# Fitting a nanobody to the active-site face of thioredoxin

How does a binder grip a shallow surface that offers an exposed tryptophan, a patch of nonpolar side chains and a stretch of open backbone? Nonpolar groups need partners of matching shape, while backbone groups give up water only at a cost unless new hydrogen bonds replace it. This is the problem posed by bacterial thioredoxin.

Target sequence: MVEVITEQNFDKVVMGADLPVLVDFYATWCGPCKQMAPVIEELSEDLEGKALFGKVNVDENINLAQRYKIMQVPTFLFVKDGKVMSRETGGISKEELAEELGVWL

Starting nanobody: DVQLVESGGGLVQPGGSLRLSCAASESVPLTGPIAWYRQGPGEQRELVAVISYAGFMSYADSVKGRFTISRDNAKNMVYLLMSNLRPEDTAVYYCNRLNAEPWGQGTQVTVSS

Structure prediction before any mutation:
């Protein structure tokens, strides 16, 4: 459901996707990231076939995080047709994520 | 092990600001994530904010939007800028490496009218 994204596959999996993609930039030491992980997994099941979901460990993918100016974790990028349409920083509710992602479906 | 020293606490009114500082007691570089914690009266110590060496940040929900963690790797310093302080922010604040001991003495922050 939630695909592991790295510097090596980001362009293919995220920027080249045919569906909107939510990308969760996280760190293993980040409490709010841990709290959001099950929320993202649940949303990925709810929207199967309508949107794609990926996660990026910022400590293992520093150049990718820097490319998109990720400073705070968690940060969620909403990508459609190879473009970043919006972003949200910090923990937010499942409903807020779904509403924002729904704009791009 | 490097002991970290907290400073910058004090008495402030609600809505006020303080900047806390975290320094190594010796000239030893801080190369990993550094966290601020706090412990209020009769409470367990809680994680407030974390900053990695590369500058990635995370905040507890209770302080999101009000506190800013930062670091100056050249000066080997980590800071916590606390804004819009509330009485519930009253606590002893500690900095440390993640999941590490020992703890320093901390710095008292008291928010009271």
């Amino acid at each position: 459901m939630v695909e592991v994204i790295t510097e090596q596959n980001f362009d293919k999996v995220v920027m080249g996707a045919d569906l909107p993609v939510l990308v969760d930039f996280y760190a293993t030491w980040c409490g709010p990231c841990k709290q959001m992980a099950p929320v993202i997994e649940e949303l990925s099941e709810d929207l199967e076939g309508k949107a794609l979901f990926g996660k990026v460990n910022v400590d293992e993918n520093i150049n990718l995080a820097q490319r998109y100016k990720i400073m705070q974790v968690p940060t969620f990028l909403f990508v459609k047709d190879g473009k970043v349409m919006s972003r949200e920083t910090g923990g937010i509710s499942k409903e807020e994520l779904a509403e924002e992602l729904g704009v791009w479906l | 092990d490097v002991q970290l020293v907290e400073s910058g606490g004090g008495l402030v009114q609600p809505g006020g600001s303080l900047r806390l500082s975290c320094a190594a007691s010796e000239s030893v570089p801080l190369t990993g994530p550094i966290a601020w914690y706090r412990q209020g009266p009769g409470e367990q110590r809680e994680l407030v904010a974390v900053i990695s060496y590369a500058g990635f940040m995370s905040y507890a929900d209770s302080v999101k939007g009000r506190f800013t963690i930062s670091r100056d790797n050249a000066k080997n310093m980590v800071y916590l800028l606390m804004s819009n302080l509330r009485p519930e922010d009253t606590a002893v604040y500690y900095c440390n490496r993640l999941n590490a001991e020992p703890w320093g003495q901390g710095t008292q922050v008291t928010v009271s009218s």

All structures and outcomes here come from computational predictions of the complex, not from measurement. Numbering is sequential along each chain and follows no antibody scheme.

At the start, the binder meets the target mainly through CDR2, its second binding loop, with several side chains gathered around target W29. Each round changes the working design, meaning the best so far.

## Round 1: S52L

Q: What happens when binder S52, in CDR2, becomes leucine?

A: S52L scores far below the starting design and is dropped. Serine rests against target W29, whereas the leucine variant has no reliable predicted placement. The space beside the tryptophan may be too tight for a larger side chain.

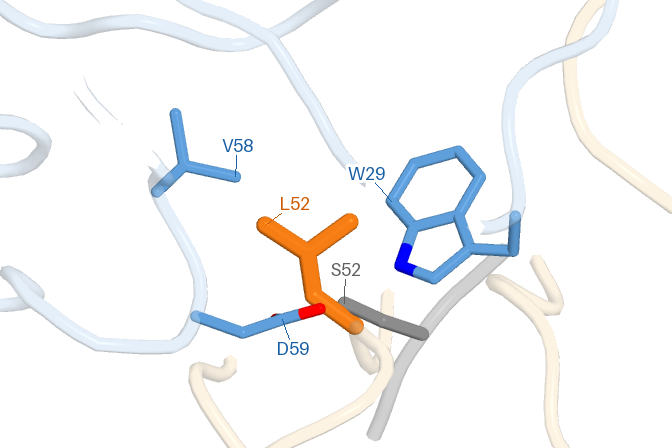
S52L is shown near target W29, V58 and D59, with the old side chain gray, the new one orange and target residues blue. In every panel, a dashed line is a polar contact in that particular model; some don't hold up in repeat predictions, and the text doesn't count them.

## Round 2: Y59W

Q: How does a larger ring in CDR2, Y59W, fare?

A: It comes out about level in the prediction, so tyrosine stays. Either ring lies against target Q72, while binder S58 loses its contact with target W29. The extra aromatic surface finds no new partner.

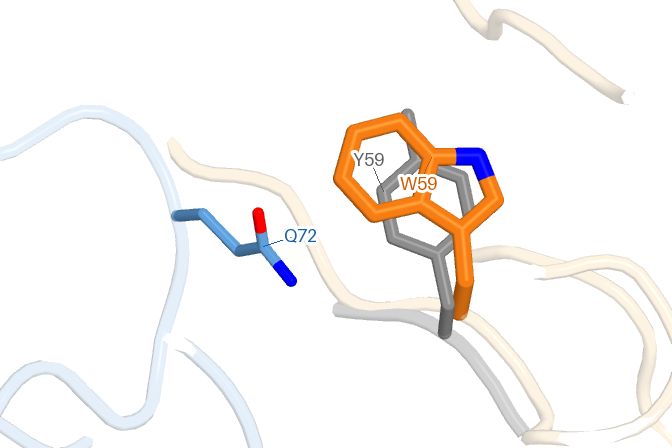
Y59W is shown beside target Q72.

## Round 3: S52F

Q: What does an aromatic side chain, S52F, do in CDR2?

A: S52F underperforms badly in silico, and serine remains. Its contact with target W29 gives way to an uncertain binding arrangement. Phenylalanine can stack on tryptophan, but this result, like leucine's, suggests a lack of room.

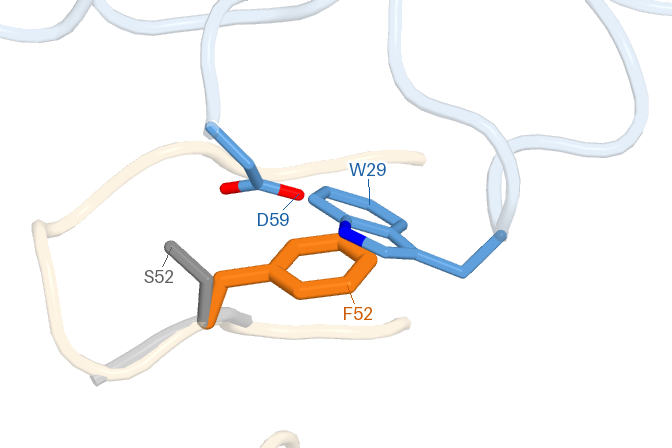
S52F is laid onto the earlier design's pose near target W29 and D59.

## Round 4: Y59P

Q: What if binder position 59 gives up its aromatic ring, as in Y59P?

A: The variant roughly ties with the working design and is not adopted. Proline still meets target Q72. Binder F56 gains contact with target I62, while binder M57 stops nestling against target M71. Position 59 appears to accept very different shapes.

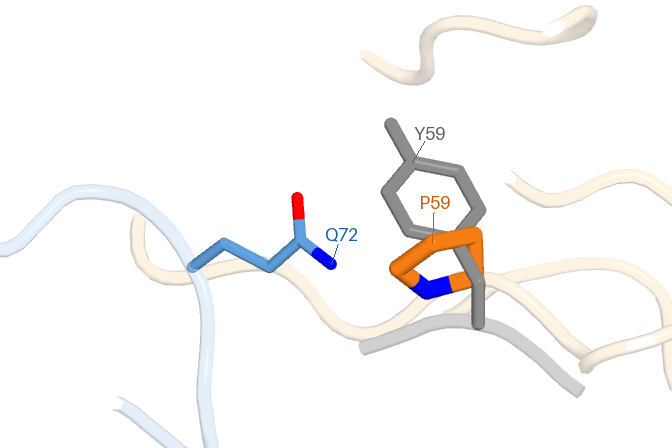
Y59P appears next to target Q72.

## Round 5: S58R

Q: How does CDR2 respond to a long, positive side chain, S58R?

A: The change comes out far behind in the prediction and is discarded. Serine fits against target W29 and C30; with arginine, no dependable complex emerges. Either bulk or a partly buried charge could be responsible.

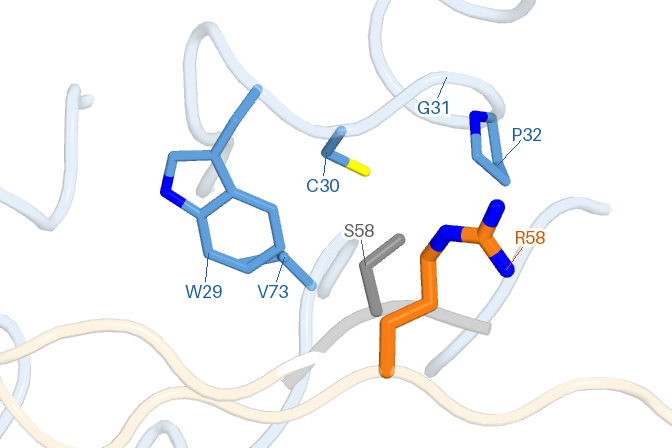
S58R is shown with target W29, C30, G31, P32 and V73.

## Round 6: Y59F+L98K

Q: What comes of pairing Y59F in CDR2 with L98K in CDR3?

A: The pair scores above the working design, and both changes are carried forward. Phenylalanine keeps the contact with target Q72 without tyrosine's hydroxyl. Lysine only grazes target W29, where leucine sits against it, and its charged tip may suit an exposed rim. The contacts show no clear gain, and neither change can be credited alone.

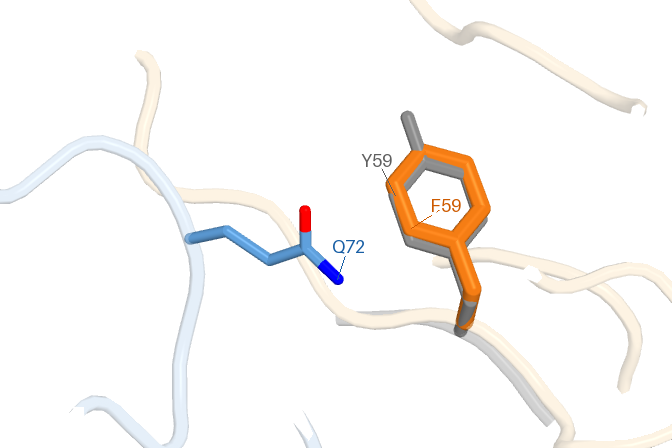
Y59F is shown against target Q72.

## Round 7: F56R

Q: What follows when F56R puts a positive charge in the middle of CDR2?

A: F56R falls far behind in the prediction, so phenylalanine is kept. Its ring touches target W29, V58, A65, I70 and M71, while the arginine variant cannot be placed with confidence. This nonpolar hollow probably offers a charge little in return for lost water.

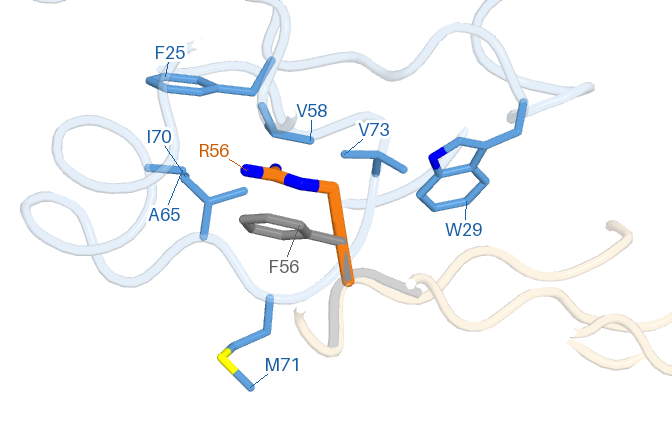
F56R is overlaid on the earlier design's pose among target residues including W29, V58, A65, I70 and M71.

## Round 8: F56E

Q: And the opposite charge, F56E?

A: It too scores far below the working design and is set aside. The ring's nonpolar contacts give way to an unreliable model. With both charges faring poorly, the likely problem is burying a charge of either sign while losing the ring.

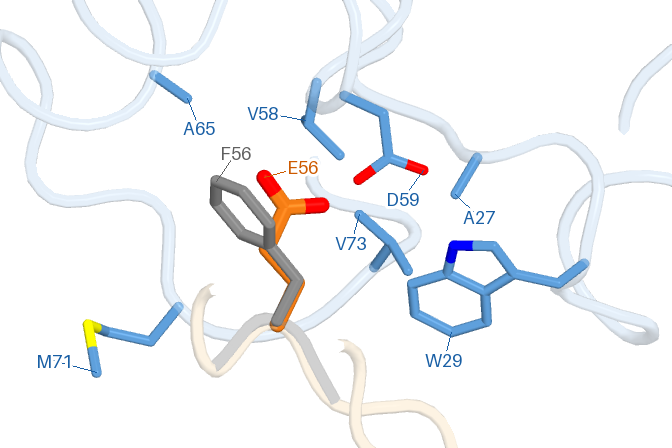
F56E is laid onto the earlier design's pose near target residues including W29, V58, D59 and M71.

## Round 9: F56M

Q: How does a flexible, nonpolar replacement, F56M, compare?

A: Methionine underperforms in silico, though less severely than the charged residues, and F56 stays. It retains target W29, V58, I70 and M71, loses A65, and adds Q72 and V73. A flat, rigid ring plausibly fills the hollow better, even though methionine reaches new neighbors.

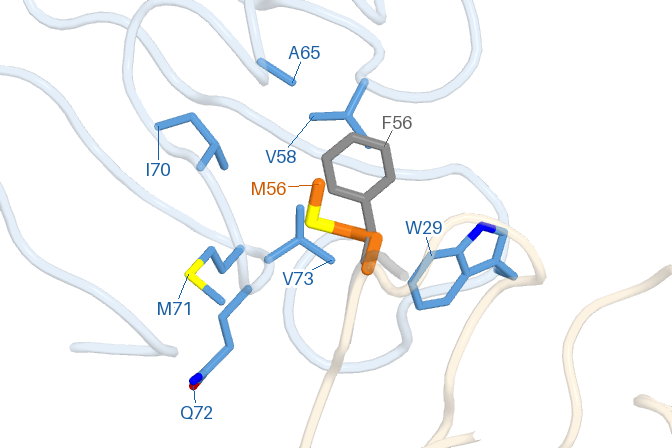
F56M is shown among target W29, V58, A65, I70, M71, Q72 and V73.

## Round 10: P33L

Q: What is the effect of P33L in CDR1?

A: P33L comes out ahead in the prediction and joins the working design. Both proline and leucine lean on target W29. Leucine's longer reach may cover the indole ring more fully, or removing proline may let the backbone settle differently.

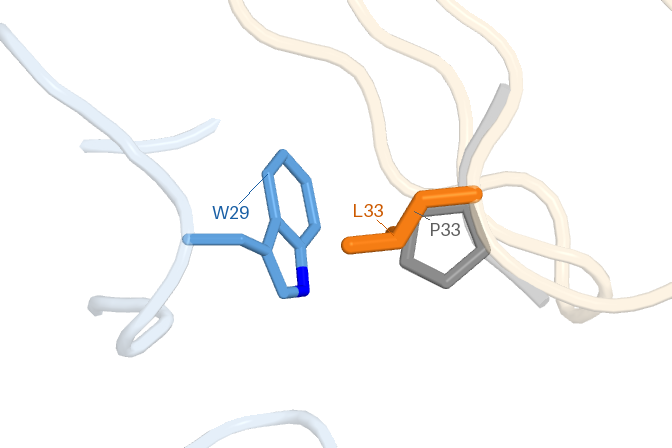
P33L is shown beside target W29.

## Round 11: G55V

Q: What happens when G55V gives a CDR2 glycine a side chain?

A: The variant scores far below the working design, which keeps glycine. Both residues merely brush target M71, so contacts do not explain the drop. Glycine may permit a backbone turn that branched valine strains.

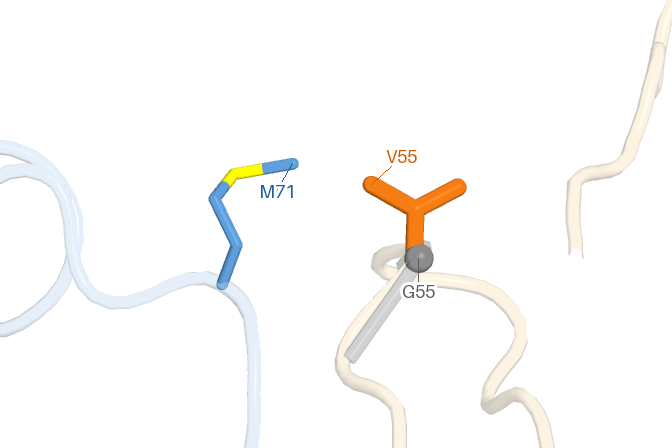
G55V appears near target M71.

## Round 12: L33A+F56M

Q: How do L33A in CDR1 and F56M in CDR2 behave together?

A: They underperform heavily in silico, and neither is kept. Binder L33 and F56 both touch target W29, with F56 also filling the adjoining hollow; the double variant has no trustworthy placement. F56M alone costs less in an earlier background, so shortening residue 33 probably adds to the damage.

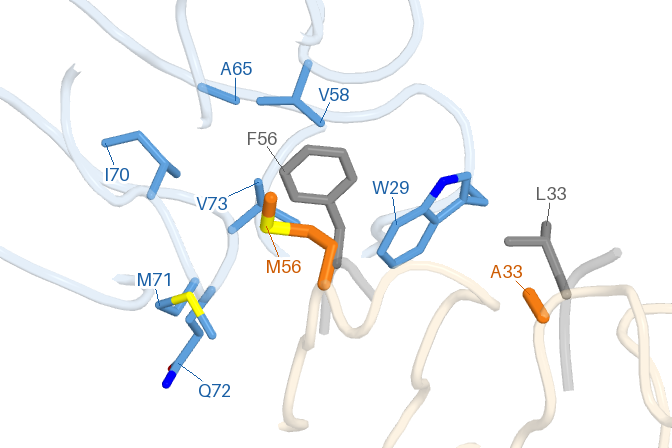
L33A+F56M is shown with target residues including W29, V58, I70 and M71.

## Round 13: Y53E

Q: What does exchanging a CDR2 ring for an acid, Y53E, bring?

A: Y53E outperforms the working design in silico and is carried forward. Neither residue touches the target consistently, so direct contacts give no explanation. Better solvation or longer-range electrostatics are possibilities only.

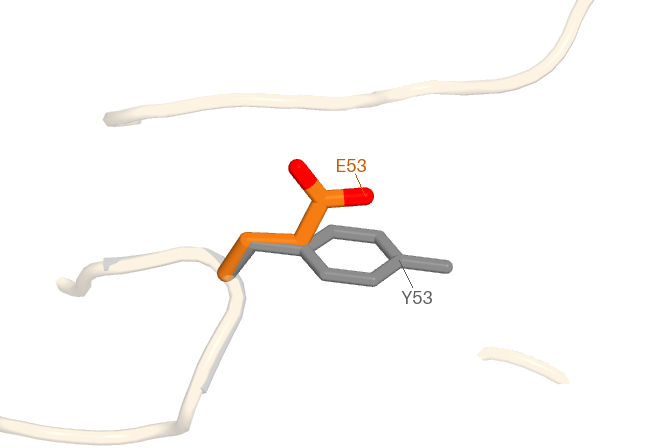
Y53E is shown with no target residue close enough to draw.

## Round 14: V50R+F56V

Q: What results from two CDR2 changes at once, V50R+F56V?

A: The pair lands far behind in the prediction and is dropped. Binder V50 adjoins target W29 and F56 occupies the hollow, but the variant's position is uncertain. Arginine may crowd the tryptophan and valine may underfill the hollow; this round cannot separate the two.

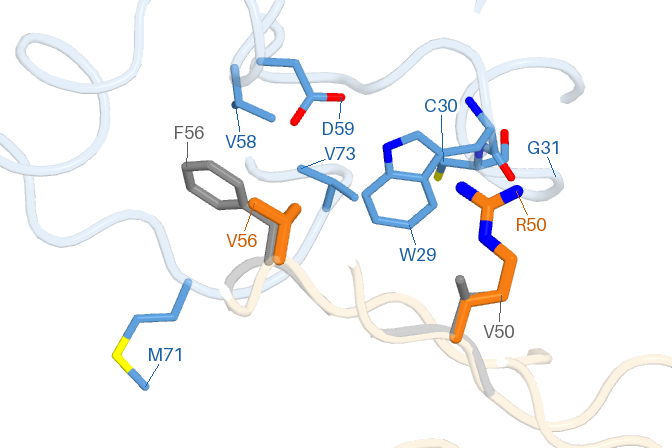
V50R+F56V is overlaid on the earlier design's pose near target residues including W29, C30, V58 and M71.

## Round 15: A100G

Q: How does removing a methyl group from CDR3, A100G, play out?

A: It scores about the same as the working design, and alanine stays. Neither residue makes lasting contact with the target, which fits a position contributing little to the interface.

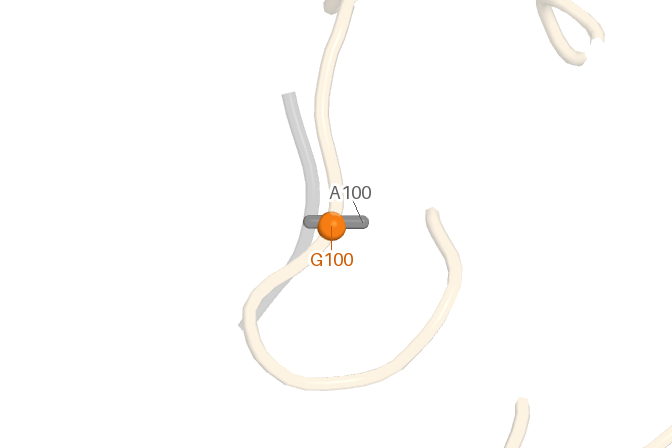
A100G is shown with no target residue within drawing distance.

## Round 16: K98M

Q: What if K98M takes the charge off this CDR3 position?

A: K98M comes out far behind in the prediction, so lysine remains. In the current working design it lies against target W29, whereas methionine leaves the complex poorly defined. Lysine may cover the ring with its hydrocarbon stem while keeping its charge in water. Yet the starting leucine also contacts W29, so charge is not a universal requirement here.

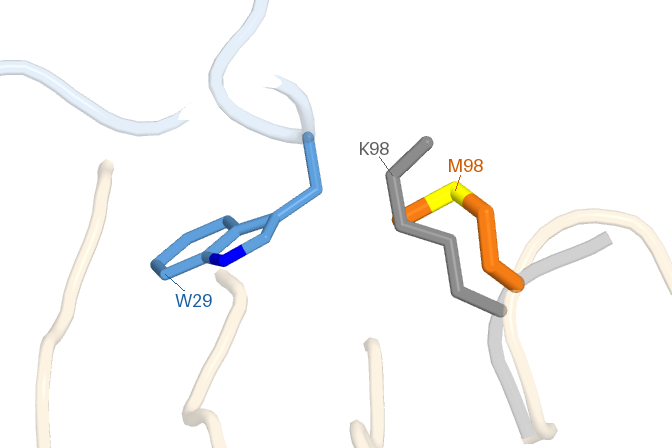
K98M is laid onto the earlier design's pose beside target W29.

## P33L+Y53E+Y59F+L98K

The best design overall carries P33L+Y53E+Y59F+L98K. It scores far above the start, although its predicted interface is only moderately confident.

Final sequence: DVQLVESGGGLVQPGGSLRLSCAASESVPLTGLIAWYRQGPGEQRELVAVISEAGFMSFADSVKGRFTISRDNAKNMVYLLMSNLRPEDTAVYYCNRKNAEPWGQGTQVTVSS

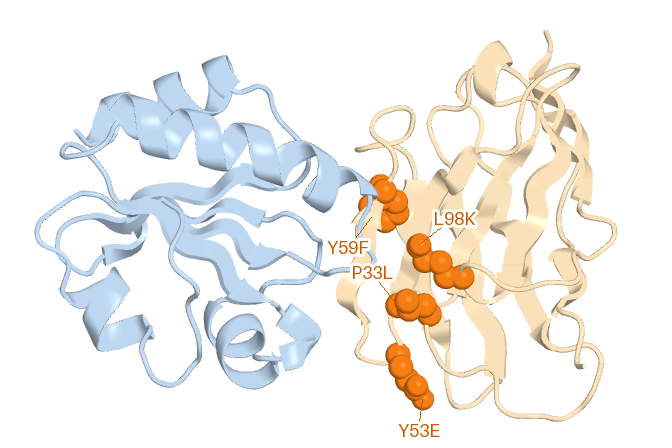
The whole final complex is shown with the target pale blue, the binder pale orange and side chains that differ from the start as orange spheres.

The predictions favor a binder that surrounds target W29 and fills the neighboring nonpolar hollow. Phenylalanine at binder position 56 does this best among the residues tried. Around the tryptophan, the favored arrangement has nonpolar L33 and V50, small serines at 52 and 58, and lysine at 98.

Modelled hydrogen bonds complete the interface: the backbone of binder M57 pairs with those of target M71 and V73, and binder framework residue K64 reaches the backbone of target G91, though neither binder position is varied. Binder position 59 accepts several shapes against target Q72, and glutamate is favored over tyrosine at 53, outside direct contact.

On the binder, the predictions argue against bulk at 52, arginine at 58, charge at 56, valine in place of G55 and methionine in place of K98.